Interviewer: A phenylalanine on a loop stands out in this mostly helical site on a CysB-like transcriptional regulator from Pseudomonadota.

The target sequence is: MKLQQLKYALEVYRHNLNVSEAAEALFTSQPGISKQIKLLEEEIGIQIFIRSGKRVVSVSQPGKVVLDIAERILRDVQNIKISAASLPDRTAVR

The starting nanobody is: QVQLVESGGGSVQAGGSLRLSCAASGYTSSVYAFGWFRQAPGKEREGVAALDTITDKAYYADSVKGRFTVSLDNAKNTVYLQMNSLKPEDTALYYCAAIDPIEGGYRSASNYDYWGQGTQVTVSA

Predicted starting complex, target first:
Amino acid sequence: MKLQQLKYALEVYRHNLNVSEAAEALFTSQPGISKQIKLLEEEIGIQIFIRSGKRVVSVSQPGKVVLDIAERILRDVQNIKISAASLPDRTAVR
Amino acid sequence: QVQLVESGGGSVQAGGSLRLSCAASGYTSSVYAFGWFRQAPGKEREGVAALDTITDKAYYADSVKGRFTVSLDNAKNTVYLQMNSLKPEDTALYYCAAIDPIEGGYRSASNYDYWGQGTQVTVSA
Repeated sequence: MKLQQLKYALEVYRHNLNVSEAAEALFTSQPGISKQIKLLEEEIGIQIFIRSGKRVVSVSQPGKVVLDIAERILRDVQNIKISAASLPDRTAVR
Repeated sequence: QVQLVESGGGSVQAGGSLRLSCAASGYTSSVYAFGWFRQAPGKEREGVAALDTITDKAYYADSVKGRFTVSLDNAKNTVYLQMNSLKPEDTALYYCAAIDPIEGGYRSASNYDYWGQGTQVTVSA
């Protein structure tokens, strides 16, 4: 599972399920976003997004739980980086 | 607060290369992404490249893919834009920018909280 896949799923959600709009905002392609989201869904065994043909039409019930957790994961990665900048250097010689 | 200072701009002939530097200082650990923007005379400022520091992924506008590379040296808090195979159309004032909050995309200048003063790149035919 990649942080990029979580970011992509969140941005599709934030752009009202419009994958093309999310792709433009992220400087990437719709096929690229769709591929990464599908790989995430296959790995976790859950459809996050419900599709009608090629179009995303809604968020699945388990998908809502995954997106909520994904937002927290990305925020906590940033918090680790912020906290590490204020921590003592553990590589310092005794 | 984050401060950004660009350098490395200049004049070069078409086909040449330049490397821009963006020295970041202040509360840089909070930056979620860096972006490079450019503005040619009489044109709107456009996004060129971005580096997401959380996902560790780089992104590029179609007009520069394969020619430009963005990177970060964490030890120096310096973002680079390596520009190869330069064209006269690349002539512009280049800006480094940074986003503090983790939300949103990289393309829109309105999403960026901090900006440098810019460095001029001029590519002659």

How do they meet?

Designer: Numbering each chain sequentially, rather than by an antibody scheme, that residue is target F27. The binder's CDR2 and CDR3 loops reach it and the neighbouring helices, while CDR1 lies near target K7, Q78 and I82. Every structure and every effect on binding here comes from computation, not measurement.

Interviewer: What happens to binding in the first trial, with binder replacements Y27L, Y59I and R107M?

Designer: It likely goes down sharply, and no reliable complex emerges. Originally, binder Y27 touches target I82, while binder Y59 and R107 both rest against target F27. Disturbing that loop's partners may be costly, but the replacements cannot be judged separately.

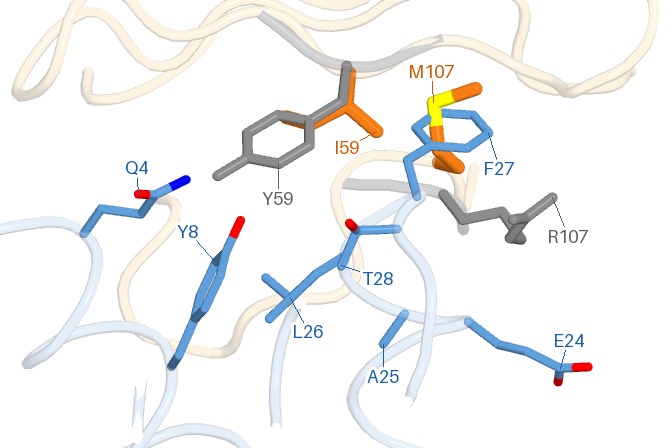
Y59I and R107M laid onto the earlier pose near target Y8, E24 and F27, with old side chains gray, new ones orange and target residues blue. Each close-up shows one of several predicted models, with close polar atoms joined by dashes; the text counts only contacts that most of the models share.

Interviewer: What's the binding outcome of Y27F, G104Y and R107N?

Designer: A large predicted reduction, with the pose left uncertain. The backbone of binder G104 normally hydrogen-bonds to target K7 and E11. A tyrosine may not fit so close to that helix, though the other replacements could also contribute.

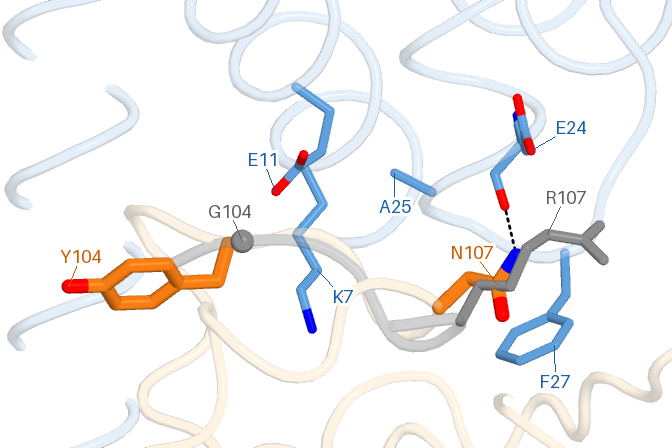
R107N and G104Y with target K7, E11, E24 and F27.

Interviewer: Does the A50L, D52Y and I54M variant gain or lose affinity compared with the running best?

Designer: It is predicted to lose a great deal, and cannot be placed reliably. Beforehand, binder A50 meets target F27, binder D52 grazes target K7, and binder I54 nestles against target V77, Q78 and K81. Each new side chain is longer, so crowding is plausible.

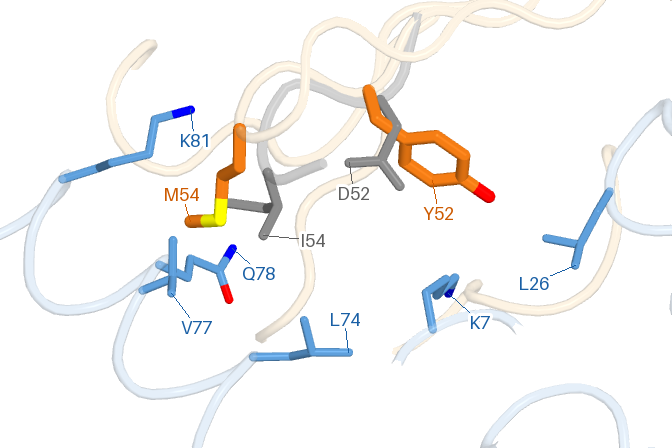
I54M and D52Y laid onto the earlier pose beside target K7, V77, Q78 and K81.

Interviewer: Does the S29G, Y32V and I102F variant retain, exceed or fall short of the running best's binding?

Designer: It falls short in the prediction. Binder positions 32 and 102 both lose hydrogen bonds to target K7, and the new phenylalanine keeps target L74 but gives up R75 and Q78. Binder D100 also loses its backbone bond to target Q78. Together, these losses probably loosen the hold on the helices.

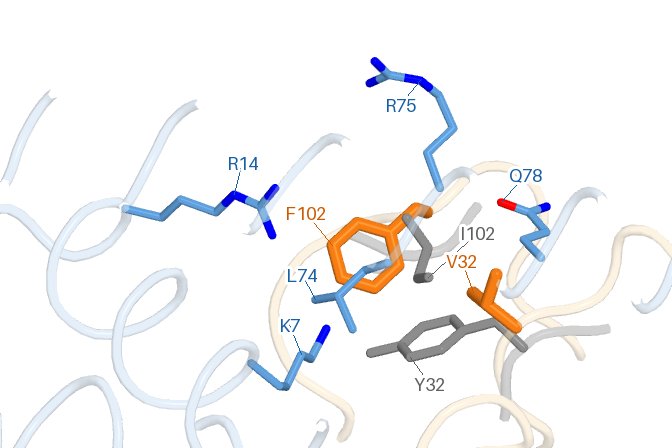
I102F and Y32V with target K7, L74, R75 and Q78.

Interviewer: What happens to binding with T53R and I54L?

Designer: It likely drops a long way. Arginine keeps the backbone hydrogen bond to target K81 but lacks the one from threonine's hydroxyl, and leucine no longer reaches target V77. Binder K57 and D100 lose contacts too, suggesting a disturbance that spreads.

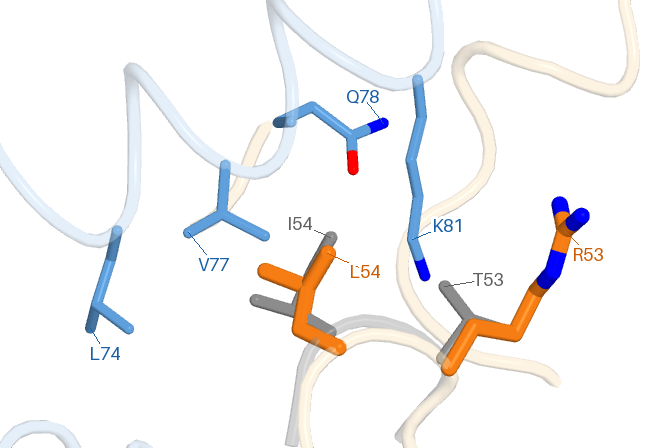
I54L and T53R with target V77, Q78 and K81.

Interviewer: What's the outcome of S30Y, Y106M and R107K?

Designer: A large reduction in predicted binding, with no dependable pose. In the running best, binder S30 meets target Q78 and I82, while binder Y106 and R107 bond backbone to backbone with target A25. Lysine preserves the charge at 107, but that does not rescue this combination.

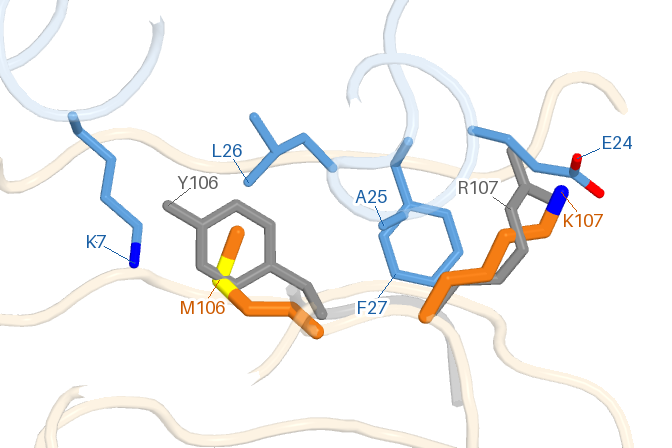
R107K and Y106M with target E24, A25, L26 and F27.

Interviewer: Is affinity gained or lost with Y27P, I102F and Y106H?

Designer: Much of it is expected to be lost, and the model finds no convincing arrangement. Proline may constrain CDR1, phenylalanine may fit poorly where isoleucine meets target L74, R75 and Q78, and histidine offers target L26 and F27 a smaller ring. Any of these could matter.

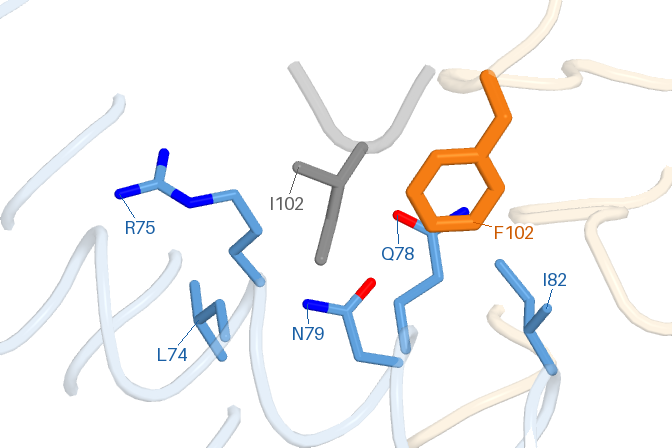
I102F laid onto the earlier pose near target L74, R75 and Q78.

Interviewer: Does T55V with D100R retain, exceed or fall short of the running best?

Designer: It exceeds it in predicted binding, and both replacements carry forward. Valine keeps threonine's contacts with target L3 and Q4, arginine keeps the backbone bond to target Q78, and binder framework residue A61 now reaches target F27. Swapping a hydroxyl for a methyl may suit the nonpolar target L3, but neither replacement can be credited alone.

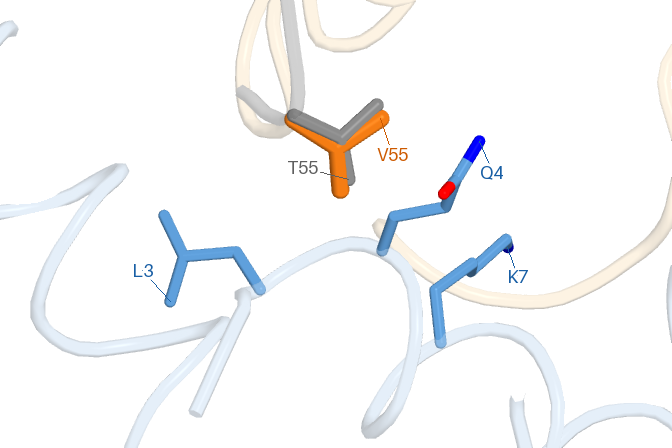
T55V with target L3, Q4 and K7.

Interviewer: What happens to binding in the I102E variant?

Designer: It likely goes up, making this the running best. Isoleucine lies against target L74, R75 and Q78. Glutamate keeps the L74 contact and forms salt bridges with target K7 and R14, plus a backbone bond to K7. A polar residue seems to suit this charged patch, despite the nearby negative charges of target E11 and E71. Meanwhile, binder Y32 trades its bond to target K7 for contact with target Q78.

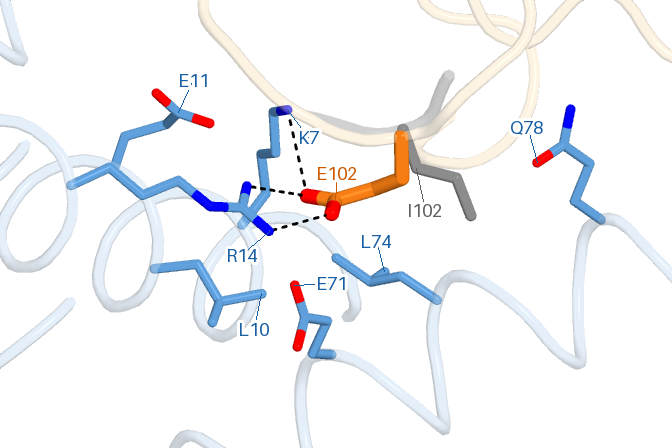
I102E with target K7, E11, R14, E71 and L74.

Interviewer: What's the binding outcome of T53R, K57R and P101N?

Designer: A predicted improvement, and all are kept. The contacts hardly explain it: binder R53 only brushes target K81 where threonine had a backbone bond, binder R57 stays against target Q4, and binder N101 just reaches target Q78. Binder E102 settles against target K7, but binder G104 loses its bond to target E11. Since T53R is tolerated here, I54L looks the likelier cause of the earlier drop, although the surrounding sequence differs.

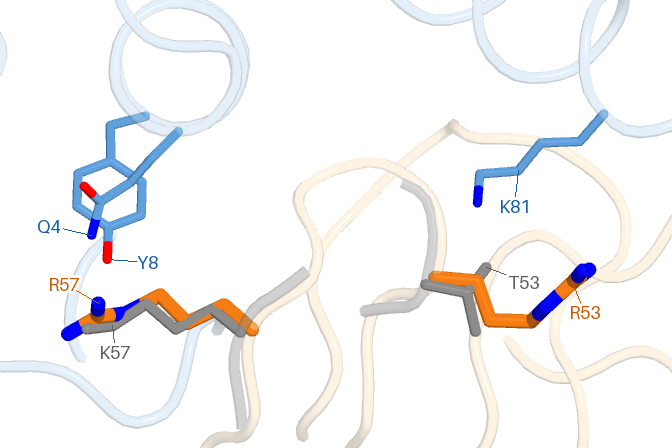
K57R and T53R with target Q4, Y8 and K81.

Interviewer: Does the Y32L and E103A variant gain or lose affinity?

Designer: It loses predicted affinity. Leucine still meets target Q78, but alanine gives up a faint contact with target R14, and binder E102 shifts from target K7 and L74 toward R14. That rearrangement may be the cost.

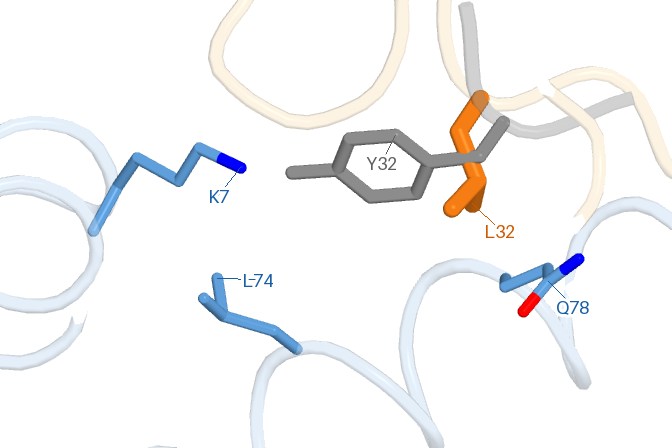
Y32L with target K7, L74 and Q78.

Interviewer: Does Y59E retain, exceed or fall short of the running best's binding?

Designer: It is predicted to fall short. Tyrosine both hydrogen-bonds to target Y8 and leans against it, whereas glutamate keeps only the contact with target F27. As a lone replacement, this suggests that the ring and hydroxyl help by spanning those aromatic residues.

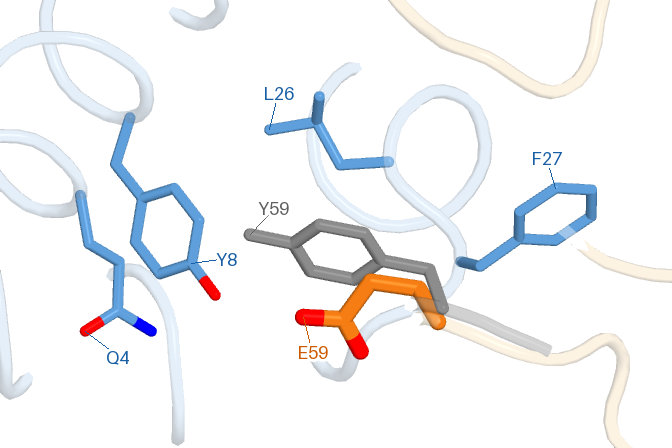
Y59E with target Y8, L26 and F27.

Interviewer: What happens to binding with V31T, R100N and E102P?

Designer: It likely falls steeply. Threonine loses a light touch on target Q78, while asparagine keeps the backbone bond there. Proline has a backbone bond to target K7, but lacks glutamate's salt bridges and its contact with target L74. It may also distort CDR3, though its share is not isolated.

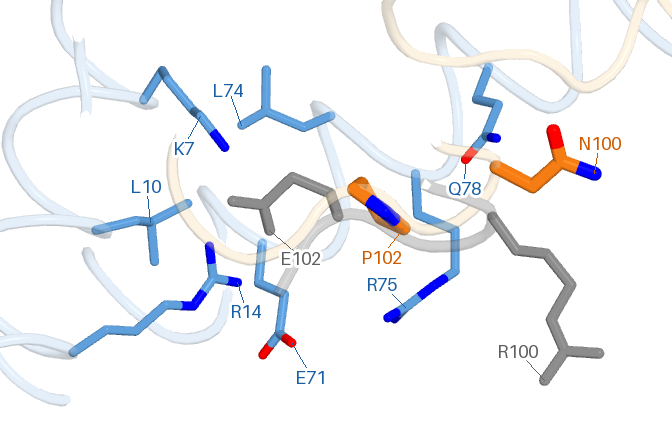
E102P and R100N with target K7, R14, L74 and Q78.

Interviewer: What's the binding outcome of E102T?

Designer: No meaningful shift is predicted, so glutamate stays. Threonine loses the salt bridges, but also avoids the like charges of target E11 and E71, while touching target L74 and bonding to K7 through its backbone. Those effects may cancel, so the salt bridges appear dispensable.

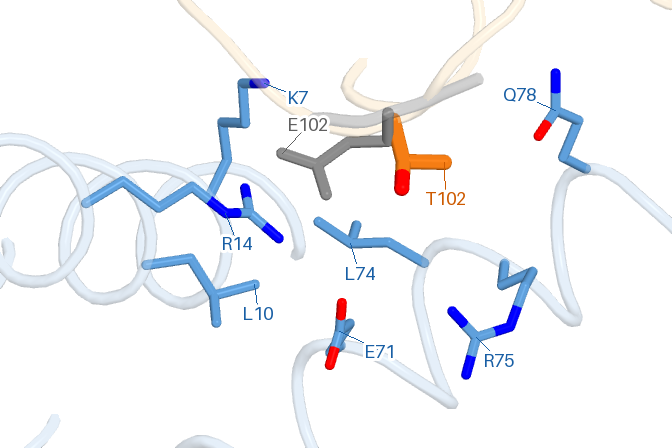
E102T with target K7, R14, E71 and L74.

Interviewer: Is affinity gained or lost with E102I and E103D?

Designer: It is lost, according to the model. Isoleucine exchanges glutamate's salt bridges for a position along target E71, L74 and R75. Aspartate forms its own bridge to target R14, but sits near the negative target E71. The result fits the earlier preference for glutamate over isoleucine, though aspartate may contribute.

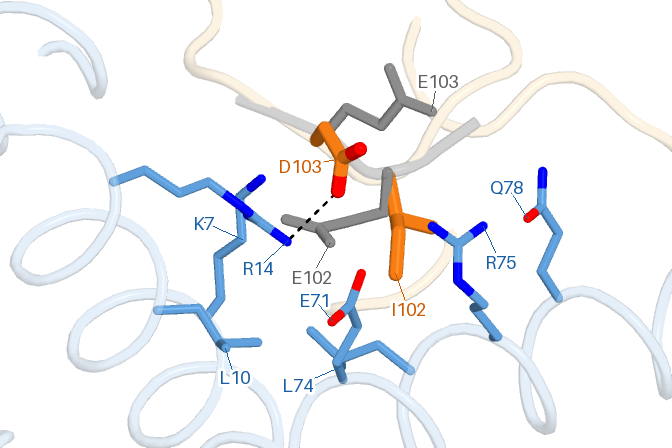
E102I and E103D with target R14, E71, L74 and R75.

Interviewer: Does Y106V with R107W retain, exceed or fall short of the running best?

Designer: Its predicted binding falls far short, with no trustworthy pose. The original pair covers target E24 through F27, and the tyrosine also touches target K7. Shrinking one side chain while making the other bulkier may spoil their backbone pairing with target A25.

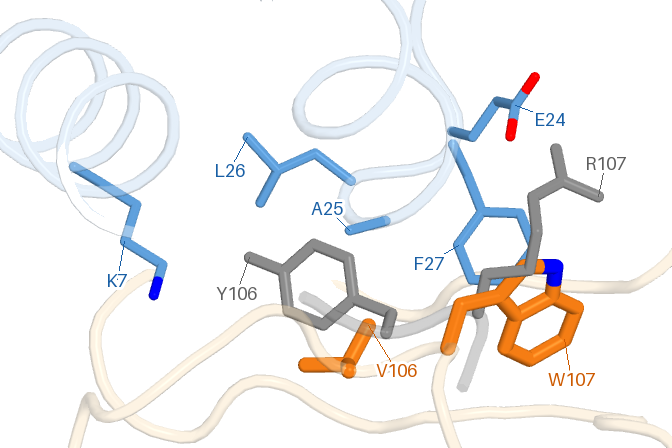
R107W and Y106V with target K7, E24, A25 and F27.

Interviewer: What happens to binding in the G104W variant?

Designer: It likely goes down a lot. Tryptophan finds target R14 and H15, but glycine's backbone bond to target K7 disappears. Binder E102 no longer lies snugly against target K7 and L74, and binder Y32 leaves target Q78. The loop probably needs glycine's small size or flexibility, which also fits the trial containing G104Y.

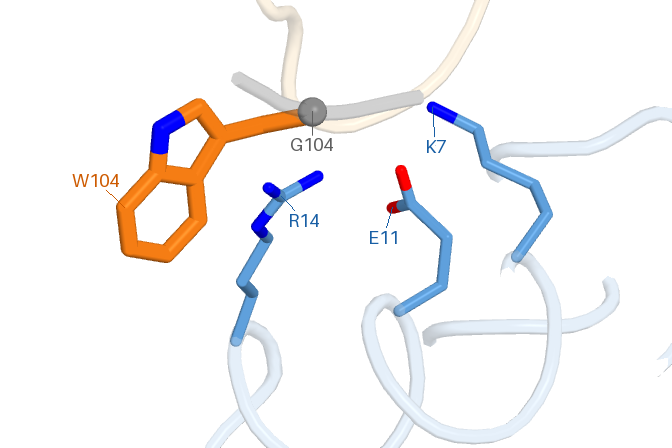
G104W with target K7, E11 and R14.

Interviewer: What's the binding outcome of S29N and Y32F?

Designer: A predicted reduction. Asparagine turns serine's glancing contacts into a hydrogen bond to the backbone of target K81 and a firmer contact with A85. Phenylalanine meets target Q78 as tyrosine does. These contacts do not explain the decline.

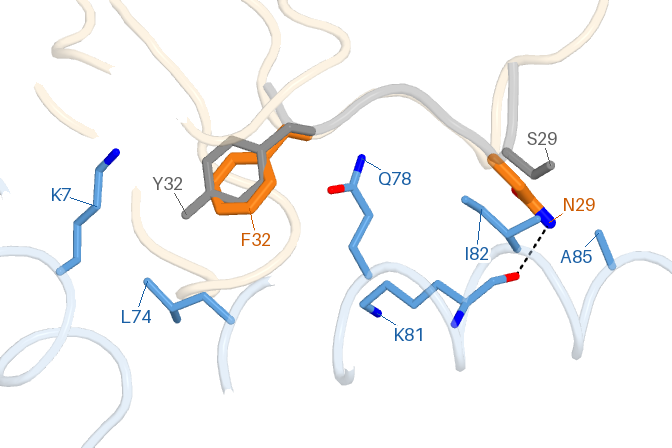
S29N and Y32F with target Q78, K81 and A85.

Interviewer: Does the Y32K, V55I and R107S variant gain or lose affinity?

Designer: It is predicted to lose heavily. Lysine and isoleucine keep their predecessors' partners, and serine preserves the hydrogen bonds but no longer rests against target E24. Elsewhere, binder S30, I54 and R100 lose contacts with target I82, K81 and Q78, respectively. Loosening along that helix may outweigh a new salt bridge from binder E103 to target R14.

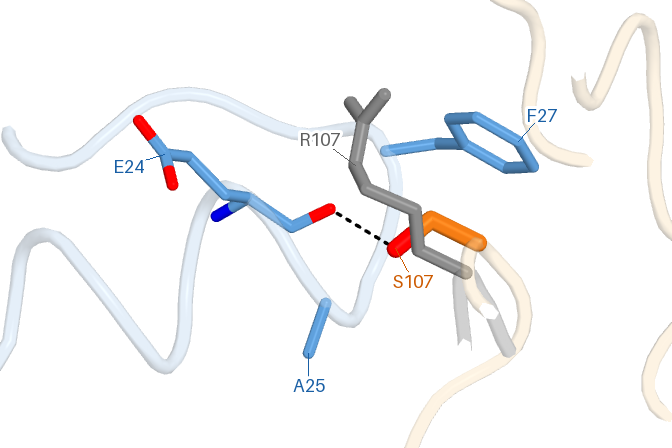
R107S with target E24, A25 and F27.

Interviewer: Which design is best overall?

Designer: The one carrying T53R, T55V, K57R, D100R, P101N and I102E. It is predicted to bind far better than the start, with a confidently modelled interface.

Its sequence is: QVQLVESGGGSVQAGGSLRLSCAASGYTSSVYAFGWFRQAPGKEREGVAALDRIVDRAYYADSVKGRFTVSLDNAKNTVYLQMNSLKPEDTALYYCAAIRNEEGGYRSASNYDYWGQGTQVTVSA

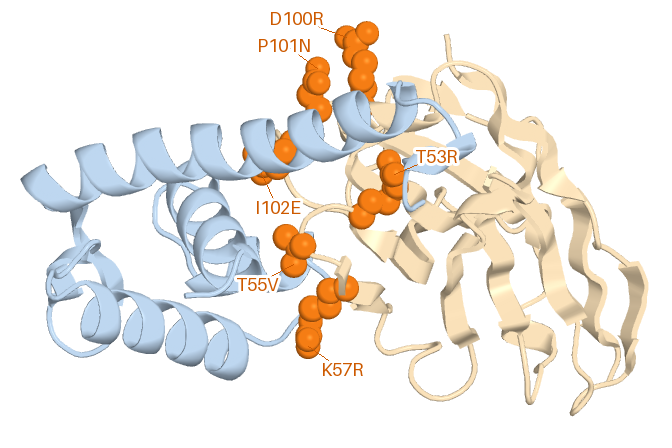
The whole final complex, with the target pale blue, the binder pale orange and side chains that differ from the start as orange spheres.

Interviewer: What does this target want from a binder?

Designer: The predictions favor surrounding target F27 with binder A50, Y59, A61, Y106 and R107. Tyrosine at 59 also engages target Y8, and the pair at 106 and 107 bonds to the backbone of target A25. Every variant altering that pair fares far worse, although neither residue is ever changed alone.

At the charged patch around target K7, E11 and R14, they favor glycine at binder 104 and a polar residue at 102 that still reaches target L74, with glutamate and threonine about equal. Along the helices, they favor branched nonpolar residues, with binder I54 against target V77 and binder V55 against target L3, plus binder Y32 beside target Q78. Those last preferences rest on combined replacements, as does the support for binder R53, R57, R100 and N101.

They argue against bulk at binder 104, glutamate at 59 and, less directly, proline or phenylalanine at 102. They also caution against accepting a new hydrogen bond or salt bridge at the expense of the surrounding fit.